The target was the ubiquitin carboxyl-terminal hydrolase 12-like protein of Prosopis alba, represented by a sequence that may cover only one domain. The binder was a 70-residue minibinder. All structures and outcomes described here were computed, and none was measured in an experiment.

Target sequence: MEPTDILVTSKKIAWTIGNFSSLKTNAPHYSDPFTAGHCSWKVAIYRGLEDEKYLGIFLCVADTSTLPQGWSIDAHLTIMVINQISSQKSYAKGLRHKFRASERVRGFRSFMDLTELQDPSSGYILNDYLTVEVEFLELKSESVQPSLLANPTDDEALSVDFKDLAQIERPWCHS

Starting binder sequence: MDERARRAYEAADRVLRQLQDGGRRYTLRLKEYYPDSNIYLFELIDENGNEYALLYDADEEDVDILNFED

Predicted complex (target, then binder):
Amino acid sequence: MEPTDILVTSKKIAWTIGNFSSLKTNAPHYSDPFTAGHCSWKVAIYRGLEDEKYLGIFLCVADTSTLPQGWSIDAHLTIMVINQISSQKSYAKGLRHKFRASERVRGFRSFMDLTELQDPSSGYILNDYLTVEVEFLELKSESVQPSLLANPTDDEALSVDFKDLAQIERPWCHS
Amino acid sequence: MDERARRAYEAADRVLRQLQDGGRRYTLRLKEYYPDSNIYLFELIDENGNEYALLYDADEEDVDILNFED
Repeated sequence: MEPTDILVTSKKIAWTIGNFSSLKTNAPHYSDPFTAGHCSWKVAIYRGLEDEKYLGIFLCVADTSTLPQGWSIDAHLTIMVINQISSQKSYAKGLRHKFRASERVRGFRSFMDLTELQDPSSGYILNDYLTVEVEFLELKSESVQPSLLANPTDDEALSVDFKDLAQIERPWCHS
Repeated sequence: MDERARRAYEAADRVLRQLQDGGRRYTLRLKEYYPDSNIYLFELIDENGNEYALLYDADEEDVDILNFED
């Protein structure tokens, strides 16, 4: 019996990153975009975020310009760092998140300890290469189309007015 | 706070206003600047108390908002 017996869009993507030791810390490094569930995605890694000694890994909706107004994607997936010497030691974490325009990126700030990851004997980094896999277990998408007329002429004609956020003038003090 | 930090804050705020609907409230607090990557890190807290990291890349003039899964 599979863990899910409802509609499942299964896709596994592997991204191999070279020159890992040369990546800047506190900065994202992106995969090429890839398609899953009729949506464009990309993966970001951080070789330390906030000067932390952790590999950060995030999944991003890569191109929202093709998505309908009010889009959301309920995703269930695993992210895995491949152990290149012993596949049984590959390390995975599960993630479930409803992606939308205001929450387009979700992931782990502390996916794996960088000291362990970069240890030559651990098996995750080989010849300065790292491989990350993402496997989508379930993808459910929806959008809100509140008064779509039969013959819309342009997509921008269906833009929804949004109220602005109120807190603008006091960046480092809110209380 | 110097002029570069102010510009970073203004750019971050502009992106947040474009992304939000319904007048959502948030708090932005500059947390750190990383000279090697020229990135400003902000703590972003929405009106429900959810915490995000907002990264402004001053070279690309681009914003990433990170939502954490523990």

The site combined a strand surface, including target Tyr46, Phe58 and Val105 to Phe108, with loops around Asn26, Glu50 and Glu103. The binder's fourth strand paired with the target backbone at Val105 and Gly107. Each variant was compared with the parent sequence, meaning the best design up to that point.

The first variant, R25Y, replaced a binder loop arginine that had no steady contact with the target. The predicted effect was positive, and the change was kept. Tyr25 made no lasting contact either, but the pose shifted, and binder Asp70 came to rest against target Phe108 and hydrogen-bonded to the Ser110 backbone. Any benefit was probably indirect.

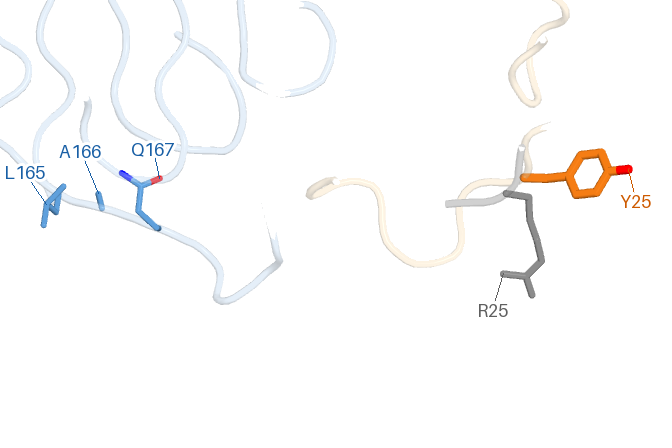
R25Y near target Leu165, Ala166 and Gln167, with the old side chain in gray, the new one in orange and target residues in blue. Throughout, dashed lines are the polar contacts of just the one model drawn; the text goes by what most predictions agree on, which may be fewer bonds.

E69D shortened a binder loop glutamate that lay against target Leu95, Arg106 and Phe108, formed a salt bridge with Arg106 and shared a backbone hydrogen bond with Gly107. Its predicted effect was negative. Asp69 retained all these interactions in a shifted pose, so the contacts did not explain the loss. A carboxylate held closer to the main chain may have suited the adjoining strand pairing less well.

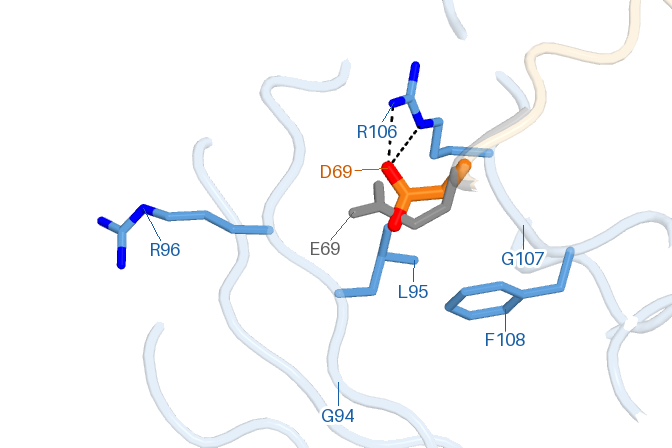
E69D with target Leu95, Arg106, Gly107 and Phe108.

In the binder's second strand, I39R replaced an isoleucine resting on target Ala27. The predicted effect was strongly negative. Arg39 touched both Ala27 and Pro28 as the pose moved, but neither side chain could complement its charge. A compact hydrophobic residue that favors strands was probably the better match for this nonpolar patch.

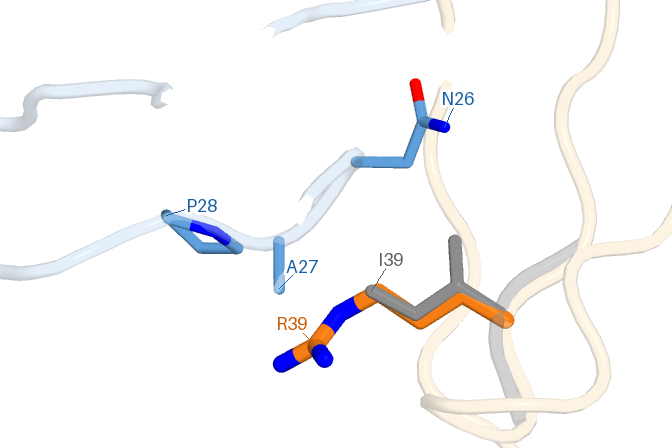
I39R with target Asn26, Ala27 and Pro28, the old binder laid onto the new pose.

Y34K/F68S altered two binder aromatics: Tyr34, which lay against target Asn26, and Phe68, which contacted Leu49, Phe58 and Arg109. Together the changes had a negative predicted effect. Lys34 stayed on Asn26 and added a hydrogen bond to the target's Glu50 backbone and a salt bridge with Glu52, whereas Ser68 only grazed its neighbors. Binder Ile39 also left Ala27, and Asp64 lost a salt bridge with target Arg104. Lost aromatic packing may have outweighed the new polar contacts, although neither change was tested alone.

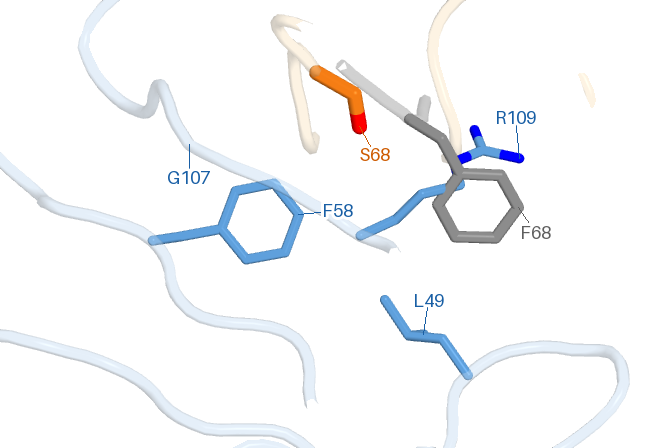
F68S with target Leu49, Phe58, Gly107 and Arg109.

Gln18, in the binder's first helix, had no consistent partner on the target before the change Q18I. The predicted effect proved negative. Ile18 reached target Val160 and Leu165, outside the main site, and the pose shifted. This added hydrophobic contact may have competed with a better arrangement of the main interface.

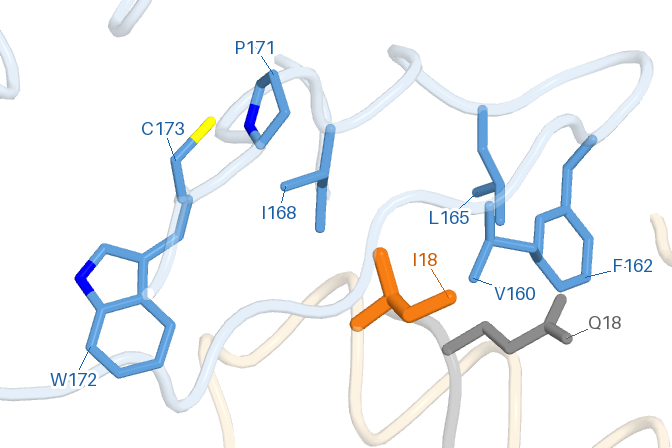
Q18I with target residues including Val160, Phe162 and Leu165.

Q18R/I65P changed the same glutamine along with binder Ile65, a fourth-strand residue that only brushed target Val105. Here the predicted effect was severely negative, and the binder could not be placed reliably, so no new contacts could be assigned. Proline lacks an amide hydrogen and could have distorted the pairing strand, but a contribution from Arg18 could not be excluded.

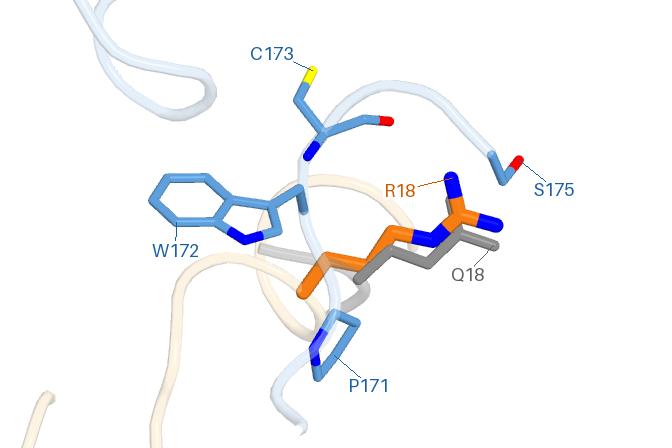
Q18R with target Pro171, Trp172, Cys173 and Ser175, the variant laid onto the earlier design's pose.

I65F exchanged that lightly contacting isoleucine for an aromatic residue. On its own, this change had a large negative predicted effect, again leaving the binding orientation uncertain. Since Ile65 made so little contact with the target, its particular shape may have mattered for supporting the binder's strand.

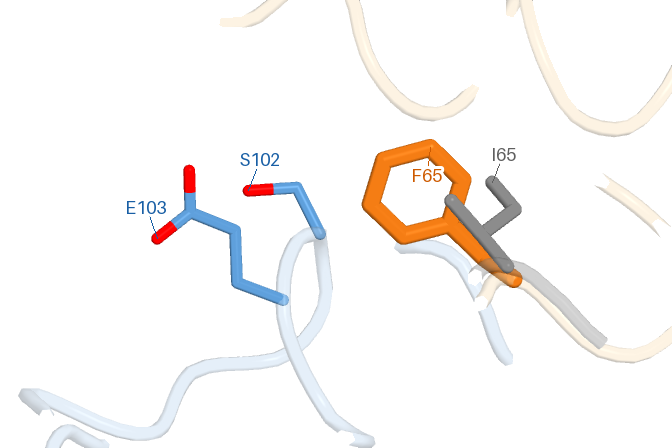
I65F with target Ser102 and Glu103, the variant laid onto the earlier design's pose.

G22E introduced a side chain in the binder's first helix, where the glycine had no regular target contact. The predicted effect was positive, making this variant the parent sequence. Glu22 found no steady partner, but in the shifted pose binder Arg24 no longer sat near the like charge of target Arg100, while binder Tyr52 lost its hydrogen bond to Glu103. Reduced repulsion or the removal of a flexible glycine may have helped.

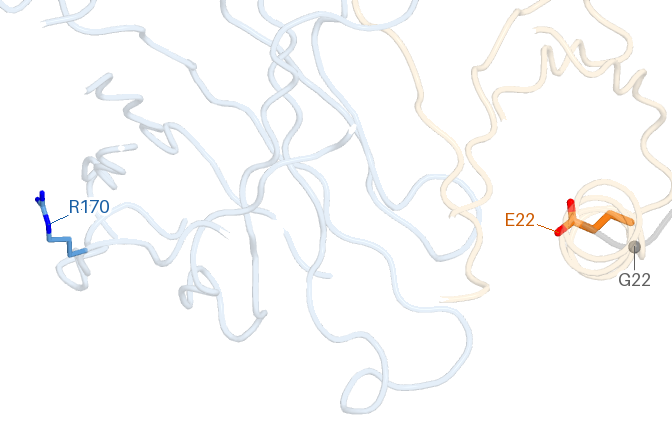
G22E near target Arg170.

E69A removed the binder carboxylate that paired with target Arg106, truncating a side chain that also touched Leu95 and Phe108. A positive effect was predicted, and the change was carried forward. Ala69 sat against Arg106 and Phe108 and preserved the backbone bond to Gly107, while binder Asn67 gained a hydrogen bond to Arg106. The salt bridge thus appeared dispensable, and a small neutral residue may have freed Arg106 to engage Asn67.

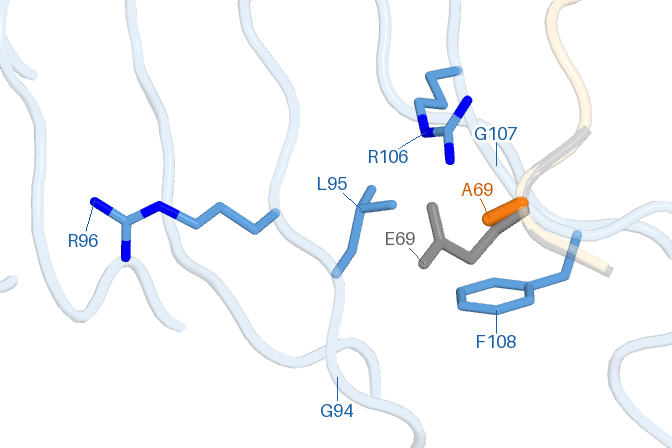
E69A with target Leu95, Arg106, Gly107 and Phe108.

E22D shortened the binder's Glu22, which still lacked a steady target contact. The predicted effect was neutral, and glutamate was retained. Asp22 was similarly unengaged, and binder Asp70 slipped away from target Arg109. Either acid seemed adequate, suggesting that side-chain length mattered little here in this background.

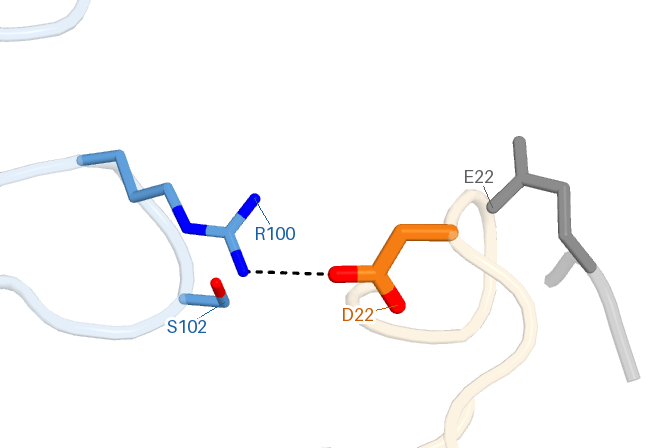
E22D with target Arg100 and Ser102, the old binder laid onto the new pose.

F68Y added a hydroxyl to the binder ring lying against target Phe58 and Arg109. The predicted effect was negligible, so the parent sequence stood. Tyr68 kept both contacts and hydrogen-bonded to target Glu50, while binder Asp70 again lost touch with Arg109. The ring probably supplied the useful interaction, with no net gain from the hydroxyl.

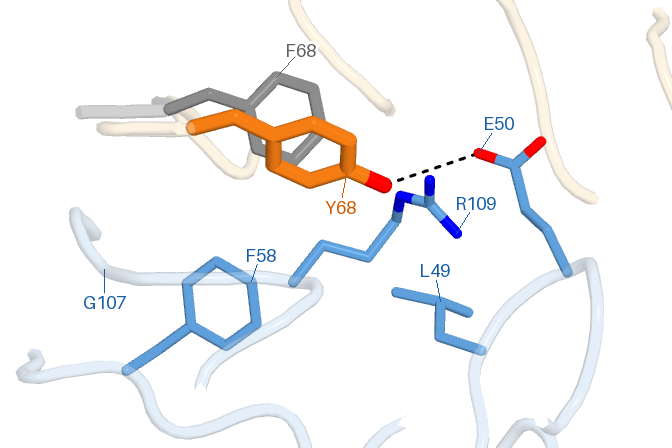
F68Y with target Leu49, Glu50, Phe58 and Arg109, the old binder laid onto the new pose.

L19F/Y52F changed the binder's helical Leu19, which lay on target Ala101 and Ser102, and its third-strand Tyr52, by then only just reaching Glu103. For this pair the predicted effect was positive, and both changes entered the parent sequence. Phe19 kept the leucine's partners and Phe52 settled against Glu103. Binder Glu22 now formed a salt bridge with target Arg100 and a hydrogen bond to Ser102, although Arg24 returned to the vicinity of Arg100. A closer fit around this target loop was a plausible reason, but the gain could not be assigned to either change individually.

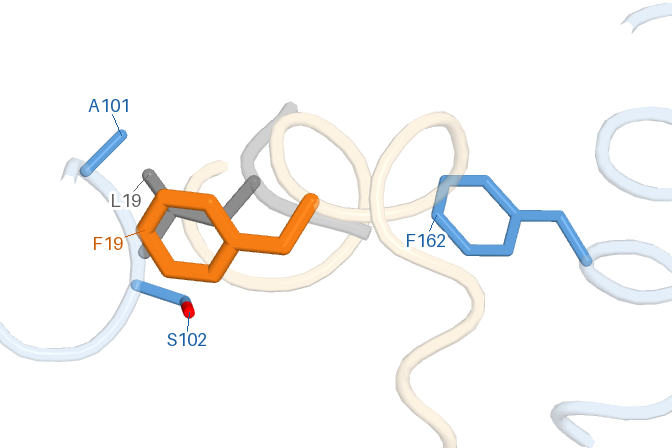
L19F with target Ala101, Ser102 and Phe162, the old binder laid onto the new pose.

I65V/F68Y trimmed the binder isoleucine that skimmed target Val105 and revisited the phenylalanine on Phe58 and Arg109. The combination was negative in its predicted effect. Both new residues kept their predecessors' contacts, but Tyr68 made no bond to Glu50 this time. Because F68Y alone had been neutral, Val65 was the likelier cause, perhaps through poorer support of the strand, although that earlier test used a different parent sequence.

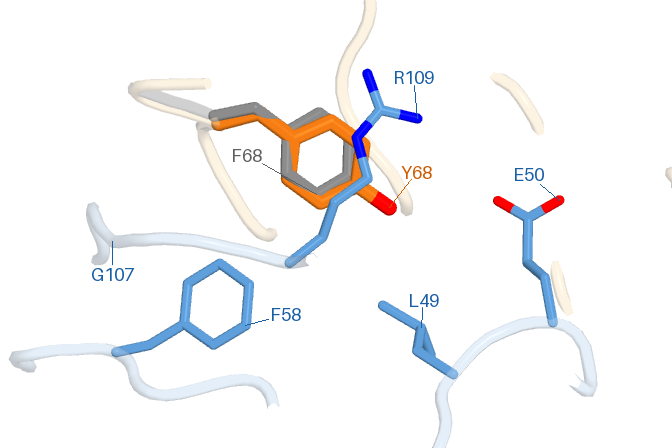
F68Y with target Leu49, Glu50, Phe58, Gly107 and Arg109.

A69D placed an acid where the binder's alanine touched target Arg106 and Phe108 and shared a backbone bond with Gly107. The predicted effect was markedly negative. Asp69 kept those contacts, reached Leu95 and restored the Arg106 salt bridge, and binder Asp70 gained a salt bridge with target Arg109. These additions did not account for the result. With alanine ahead of glutamate and aspartate behind both, a charge close to the paired backbone may have cost more to desolvate than it returned.

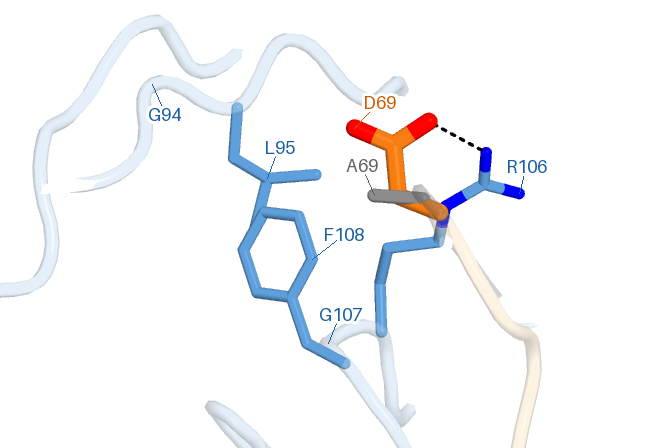
A69D with target Leu95, Arg106, Gly107 and Phe108.

Q20K put a positive charge in place of a binder helix glutamine with no persistent target contact. Its predicted effect was essentially nil, and it was not adopted. Lys20 also remained unengaged, while contact with target Ala101 passed from binder Phe19 to Gln18. The position probably lay far enough from the interface to tolerate either polar residue.

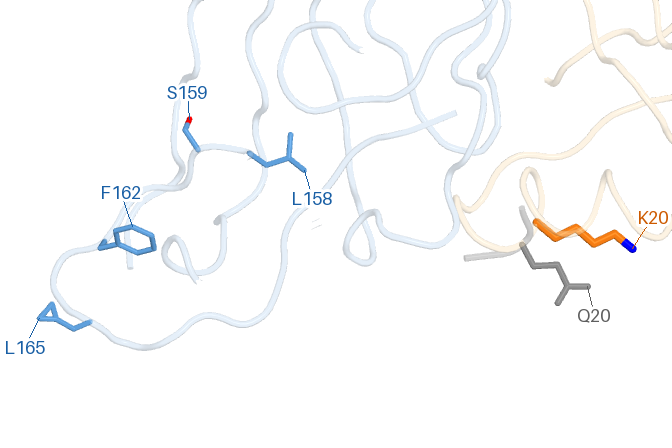
Q20K near target Leu158, Ser159, Phe162 and Leu165.

The best design overall therefore carried L19F/G22E/R25Y/Y52F/E69A. It was predicted to be far better than the starting binder, and its interface was modelled with confidence.

Final binder sequence: MDERARRAYEAADRVLRQFQDEGRYYTLRLKEYYPDSNIYLFELIDENGNEFALLYDADEEDVDILNFAD

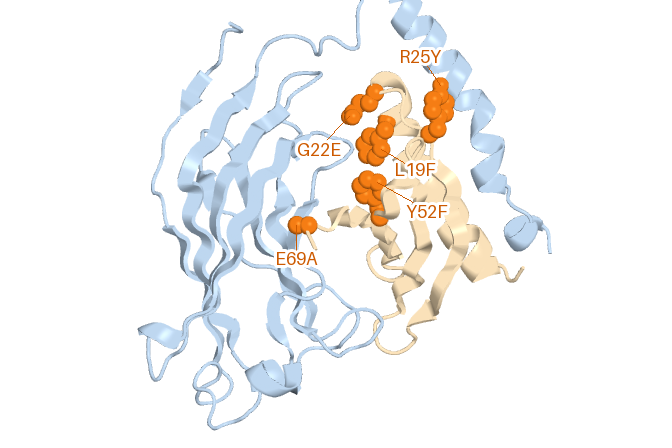
The final complex, with the target in pale blue, the binder in pale orange and the side chains that differ from the start as orange spheres.

Taken together, the predictions favored a binder whose fourth strand and adjoining loop paired with target Val105 and Gly107. Ile65 was preferred within that strand, with an aromatic ring at position 68 against target Phe58 and Arg109, and a small neutral residue at 69 beside Arg106 and Phe108. The modelled interface also rested on positions that were never varied: hydrophobic Leu55 and Leu66 at target Tyr46, polar Asn67 at Glu103 and Arg106, and salt bridges from Lys31 to target Glu50 and from Asp64 to Arg104.

Around this core, the predictions favored hydrophobic Ile39 on target Ala27, the pair Phe19 and Phe52 against the loop from Ala101 to Glu103, an acid at binder position 22 near Arg100, and tyrosine over arginine at 25. They argued against aspartate at 69, arginine at 39, isoleucine at 18, phenylalanine or probably proline at 65, and the joint loss of the aromatics at 34 and 68. Additional salt bridges were not in themselves a reliable route to a better predicted binder.